Q: The target is a sequence from an Acidithiobacillus diguanylate cyclase/phosphodiesterase: MIVIHNQRVKSFIGALHSSAPFPALVTEPDAENSCHLGLWLLGEGKLQYGGNAALYRQLQERHARLHALAREAKALYDAGDKKGALQKGMDLERENEKLMALLKQ

The starting design is an 85-residue minibinder: SKLRRVEKYKEEIVDFARREGGKEPLQTRYGAIDFLYFAMEVVPMAALELERRLNPRLETLDYSSPDSVEKFLNAIVEIVKKKLN

Structure prediction before any mutation:
């Protein structure tokens, strides 16, 4: 799950810098419930972290924030504001680092 | 349909690989990995076969060859078609 998630983040950032296709299941409506990490949080991740309500909530919130940042970055990219999109991509990378730190707990 | 979504996404990746003439192997590799994971996520009944048969080939695929990439992505689509039928 973590490998797939981080690969998709790398692909998204790469697409902001290039003409490569954006990865699927990142910016679509409700993507946070259909992506690999989202599905894992509703299943196995809930079993693993659900006994710690504060941690589980933080995982859900940071994951949802990741998708929100990606939508913002892509919206800026599509509007031709590449500088704004890349800045938002940096915010996305920082948010992903926080999410990964939580998953290590 | 699920199959149409899968085929459309494959064509986006193949078009990129061909447009770049094999000169973007890193981004092409990301696309192939993304497509494999996407197929597993949208067609879960194909996930075990895709994981067993095609995921290991990601490490040895020639991403500088658009023909090799297209052949690999087509193999993913064929497994998806089989499992949807």

Where do they meet?

A: The site combines helical target residues, including Ile4, Gln7, Arg8, Lys10, Ser11, Gly14 and His36, with a loop from Ser19 to Leu25. The binder's first helix lies along that loop, while its second touches both regions. All structures and binding effects here are computed predictions rather than measurements. Each variant alters the binder and is compared with the baseline, the best design so far.

Q: What do Y30W and F38L do?

A: They come out far behind in the prediction, with no reliable binding pose. In the binder's second helix, Tyr30 rests against target Lys10 and Ser11, and Phe38 against target Ala24 and Leu25. Enlarging one ring and removing the other may spoil the fit.

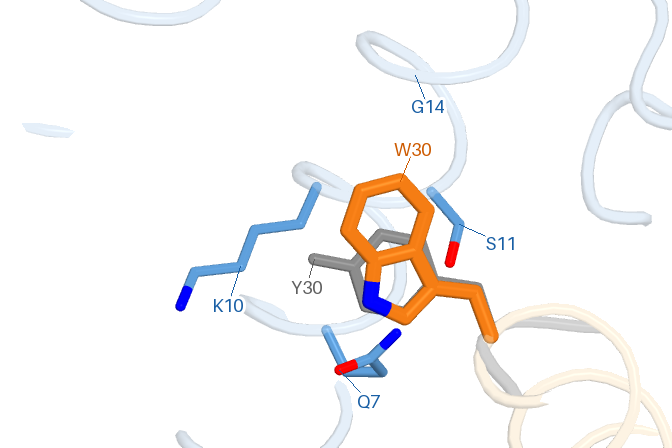
Y30W near target Lys10 and Ser11, with the old side chain gray, the new one orange and target residues blue. Here and below, any dashes link polar atoms that lie close in one sampled model; the text counts only contacts that most of the models share.

Q: And R19K with Y30L?

A: This pair is predicted to be very damaging, and placement becomes uncertain. Binder Arg19, in the first helix, hydrogen-bonds to the target's Ser19 backbone. The shorter lysine may not reach, while leucine lacks Tyr30's flat face.

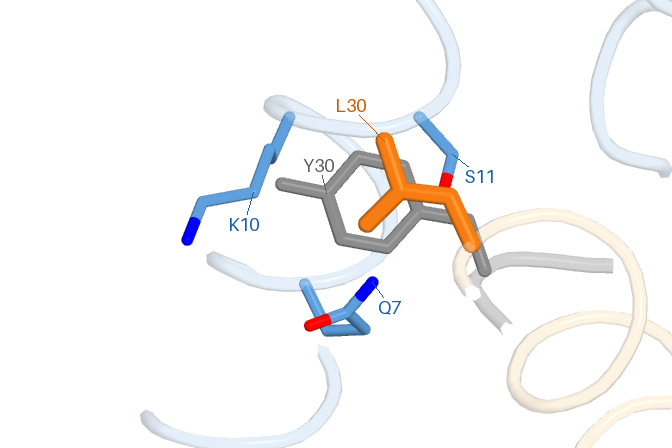
Y30L near target Gln7, Lys10 and Ser11.

Q: What about F16W, E24H and F35L?

A: They are predicted to stabilize the complex and become the baseline. Binder Trp16 keeps phenylalanine's contacts with target Ala20 and Pro21, though not Ser19; a broad ring plausibly suits this nonpolar patch. In a binder loop, His24 reaches target Ser18, whereas glutamate had no lasting partner. Position 35 makes no steady contact either way.

Elsewhere, binder Glu12 meets target Pro21 and binder Gln27 bonds to the target's Ser11 backbone. Binder Arg19 loses its hydrogen bond, and packing on target Gln7 fades. No single substitution can be credited.

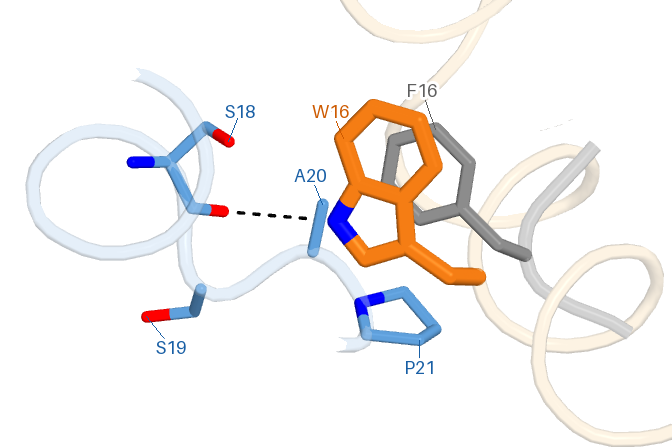
F16W beside target Ser18 through Pro21.

Q: How do Y9L, Q27K and Y37V fare?

A: They are expected to reduce affinity sharply, leaving no dependable pose. Binder Tyr9 and Gln27 bond to the target backbone at Ala24 and Ser11, respectively, and binder Tyr37 covers target Ile4. Leucine cannot make that side-chain bond, lysine brings charge near target Lys10, and valine is much shorter; any could contribute.

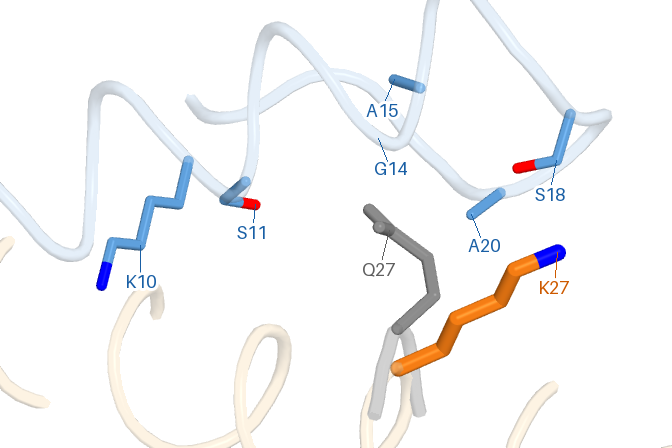
Q27K near target Lys10, Ser11, Gly14 and Ala20.

Q: What happens with E12Q and Y30T?

A: The prediction puts them far behind and cannot settle on a pose. Glutamine preserves binder Glu12's shape beside target Pro21 but removes its charge. Threonine offers much less surface than Tyr30, perhaps the greater disturbance.

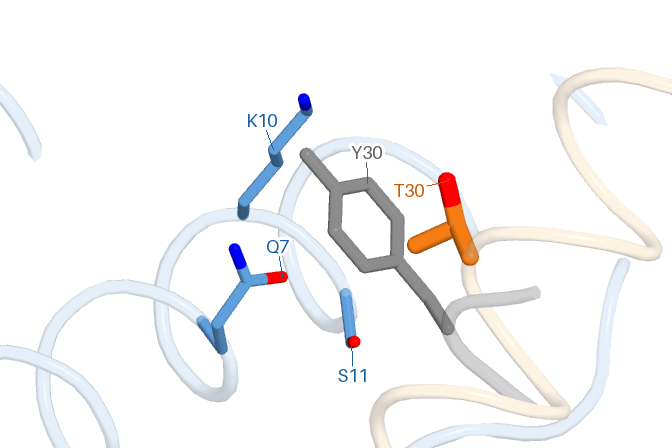
Y30T near target Gln7, Lys10 and Ser11.

Q: And E12K with E51D?

A: These are predicted to destabilize the complex. Binder Lys12 still touches target Pro21, and position 51, in the third helix, has no steady target contact before or after. Charge reversal might matter, but the contacts do not explain the decline.

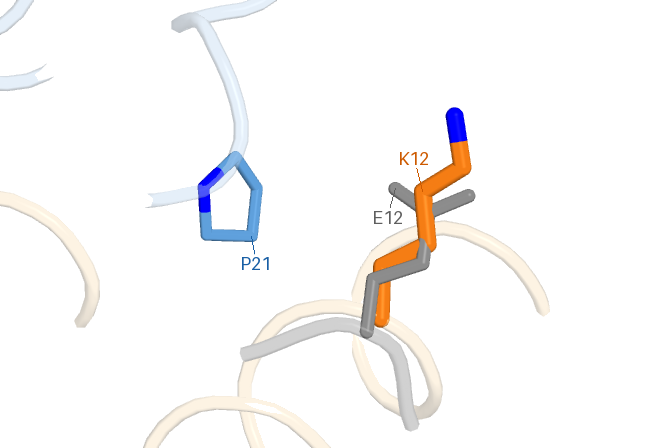
E12K beside target Pro21.

Q: What do W16Y and Y37L bring?

A: A large expected drop in affinity, without a trustworthy pose. Both shrink binder aromatics, possibly leaving less cover for target Ala20 and Pro21 at one end of the site and Ile4 at the other.

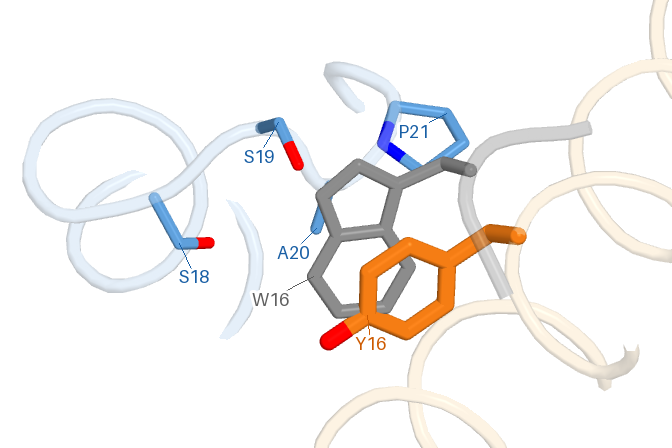
W16Y beside target Ser18 through Pro21.

Q: What about Y30D, F38R and E41D?

A: This variant is predicted to be severely damaging, with its position unresolved. Charges replace two packing rings in the binder's second helix. Shortening binder Glu41 may also strain its salt bridge with target Arg8.

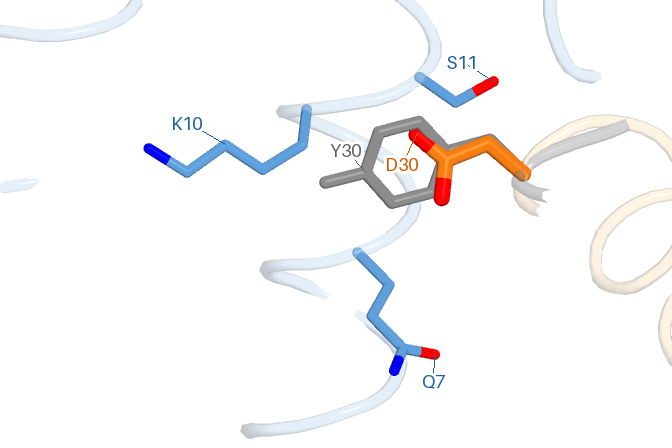
Y30D, laid onto the earlier design's pose, near target Gln7, Lys10 and Ser11.

Q: And Y30E with Y37D?

A: They fall far behind in the prediction, which finds no convincing arrangement. Acids might seem suited to target Lys10 and Arg8, but any attraction apparently fails to replace the tyrosines' packing.

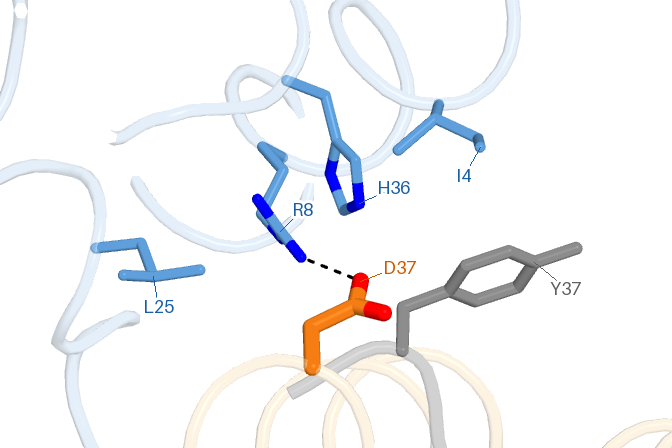
Y37D near target Ile4, Arg8, Leu25 and His36.

Q: How about Y9W, I13P and Y30F?

A: They are predicted to destabilize the complex greatly, and no pose is secure. Binder Ile13 touches target Pro21, and a proline there could kink the first helix. Both tyrosines also lose their hydroxyls, so the cause is ambiguous.

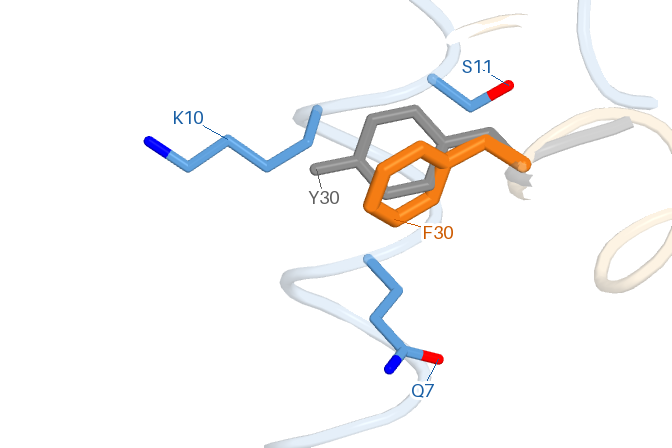
Y30F, laid onto the earlier design's pose, near target Gln7, Lys10 and Ser11.

Q: What if E12K and W16Y come together?

A: Affinity is expected to fall steeply. Binder Lys12 only grazes target Pro21, while Tyr16 keeps target Ala20 and Pro21 and adds Ser19. Binder Ile33 regains target Gln7, but binder Gln27 loses its bond to target Ser11. That loss and the looser hold on Pro21 may outweigh the gains.

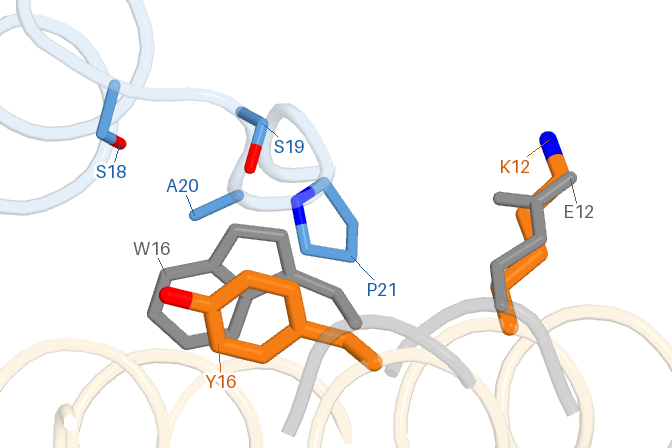
W16Y and E12K beside target Ser18 through Pro21.

Q: And Y30W, I33G and E41D?

A: The trio is predicted to be highly damaging, with no clear docking. Binder Ile33 only brushes target Gln7, but glycine could loosen the second helix, compounding a bulkier ring at 30 and a shorter acid at 41.

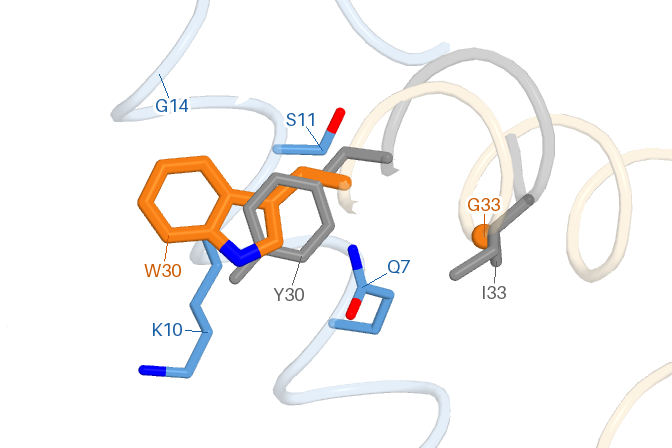
Y30W and I33G near target Gln7, Lys10 and Ser11.

Q: What do R29V and E41W do?

A: They come out ahead in the prediction and are carried forward. Binder Trp41 gives up the salt bridge to target Arg8, keeps Leu25, and adds packing and a backbone hydrogen bond at target Ser34. Binder Val29 loses arginine's faint touch on target Gln7.

Binder Tyr9 gains a bond to the target's Phe22 backbone, Tyr37 reaches target His36, and Phe38 leaves target Leu25. Tryptophan's broad surface may repay the lost salt bridge, though its effect is not isolated.

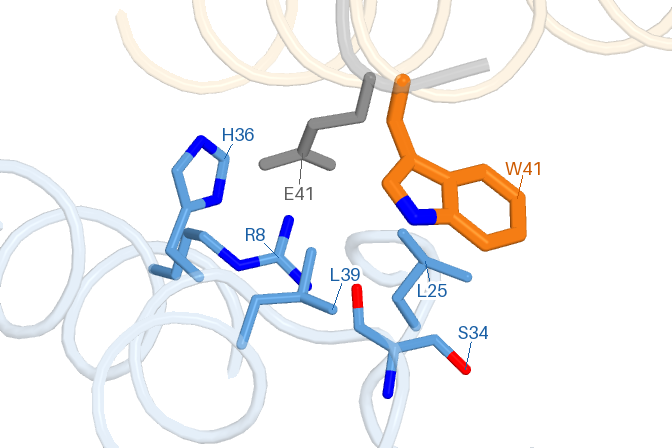
E41W near target Arg8, Leu25, Ser34 and His36.

Q: What about D34G, F38N and W41K?

A: They are expected to reduce affinity greatly, and the pose becomes doubtful. Glycine removes the side chain with which binder Asp34 bonds to target Ser11 and touches Pro23. The other substitutions put polar groups where rings covered target Ala24 and Leu25, probably a poor match.

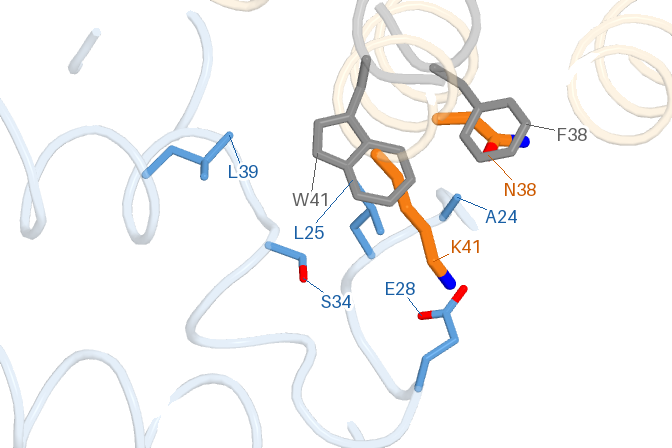
W41K and F38N near target Ala24, Leu25 and Ser34.

Q: And E12D, Y30F and Y37Q?

A: The prediction leaves them far behind, without a credible pose. Binder position 12 shortens, 30 loses its hydroxyl, and 37 loses the ring touching target Ile4 and His36. Their separate effects are unclear.

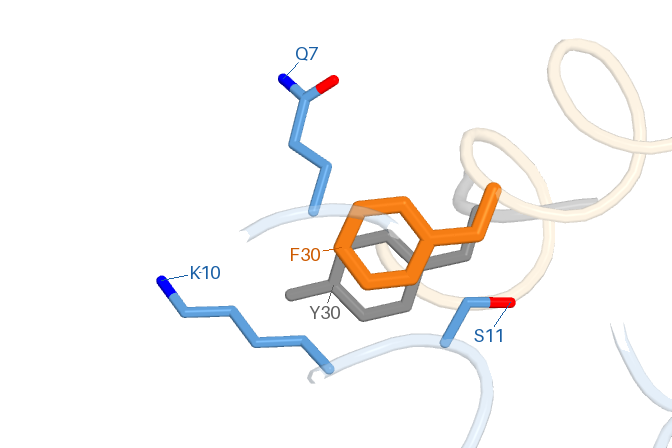
Y30F near target Gln7, Lys10 and Ser11.

Q: How do D34L and Y37D fare?

A: They are predicted to destabilize the complex severely, leaving its geometry uncertain. The chemistry looks mismatched: leucine cannot bond to target Ser11's hydroxyl, and aspartate faces the target's nonpolar Ile4.

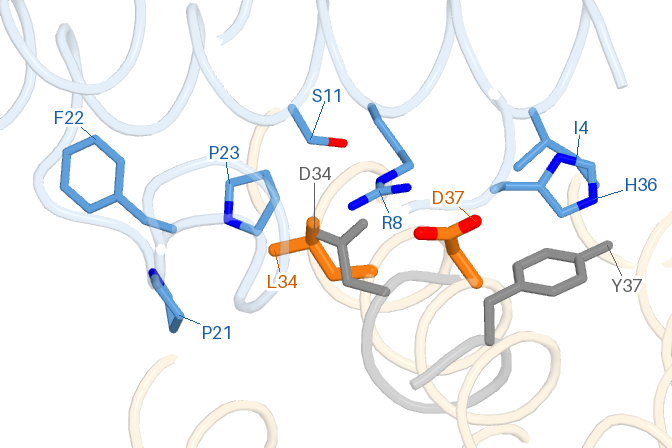
D34L and Y37D near target Ile4, Ser11, Pro23 and His36.

Q: What about T28V and K71A?

A: They are predicted to be advantageous and join the baseline. Neither position, in the binder's second and fourth helices, steadily touches the target before or after, and binder Tyr9 loses its bond and packing with target Ala24. The contacts do not explain the gain; an effect within the binder is possible.

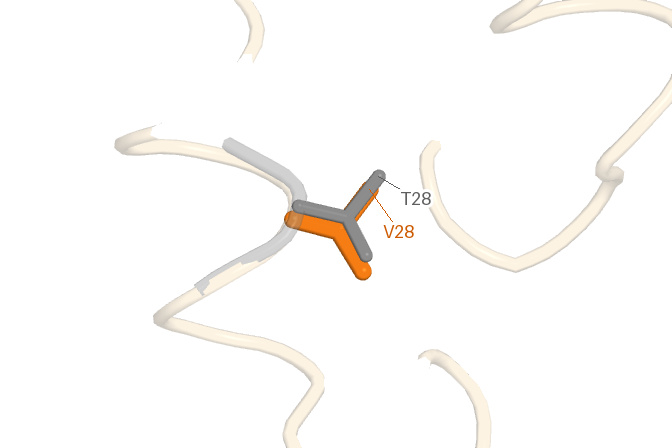
T28V, with no target residue close enough to draw.

Q: And Y9F with E12D?

A: These are predicted to be tolerated, with essentially no change, so the baseline stays. Binder Phe9 trades the hydrogen bond to the target's Phe22 backbone for packing on Pro21, which binder Asp12 also still touches. That hydroxyl therefore seems dispensable here.

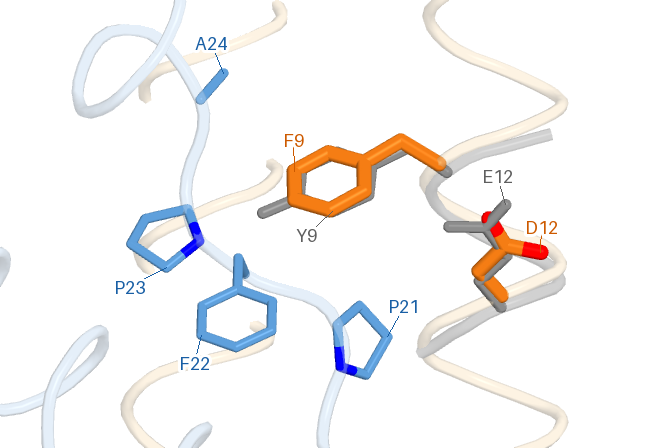
Y9F and E12D beside target Pro21 through Ala24.

Q: Which design is best overall?

A: The one carrying F16W, E24H, T28V, R29V, F35L, E41W and K71A comes out far ahead of the start in the prediction, with a confidently modelled interface. In this model, binder Trp16 also bonds to the target's Ser18 backbone, while Trp41 retains only its Leu25 packing.

Its sequence is: SKLRRVEKYKEEIVDWARREGGKHPLQVVYGAIDLLYFAMWVVPMAALELERRLNPRLETLDYSSPDSVEAFLNAIVEIVKKKLN

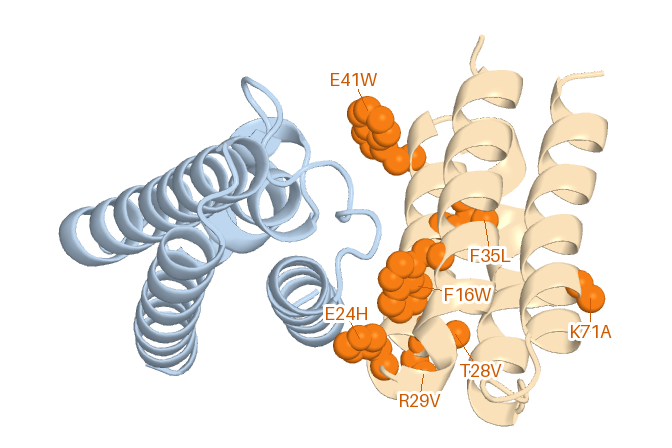
The final complex, with the target pale blue, the binder pale orange and side chains differing from the start as orange spheres.

Q: What does this target want from a binder?

A: The predictions favor aromatic cover with well-placed hydrogen bonds. Against the target loop, that means binder Trp16 over Ala20 and Pro21, Phe38 on Ala24, and Trp41 on Leu25. Binder Ile13 and an acid at 12 also flank target Pro21, His24 meets target Ser18, and position 9 appears to accept tyrosine or phenylalanine.

Against the target helices, they favor binder Tyr30 on Lys10 and Ser11, Tyr37 on Ile4 and His36, and polar Gln27 and Asp34 bonding to Ser11's backbone and side chain.

They disfavor replacing Tyr30 or Tyr37, even with phenylalanine at 30, as well as losing Phe38 or Asp34, lysine at 12, and proline or glycine within the contacting helices. Because substitutions always come in groups, these preferences remain inferences about individual positions.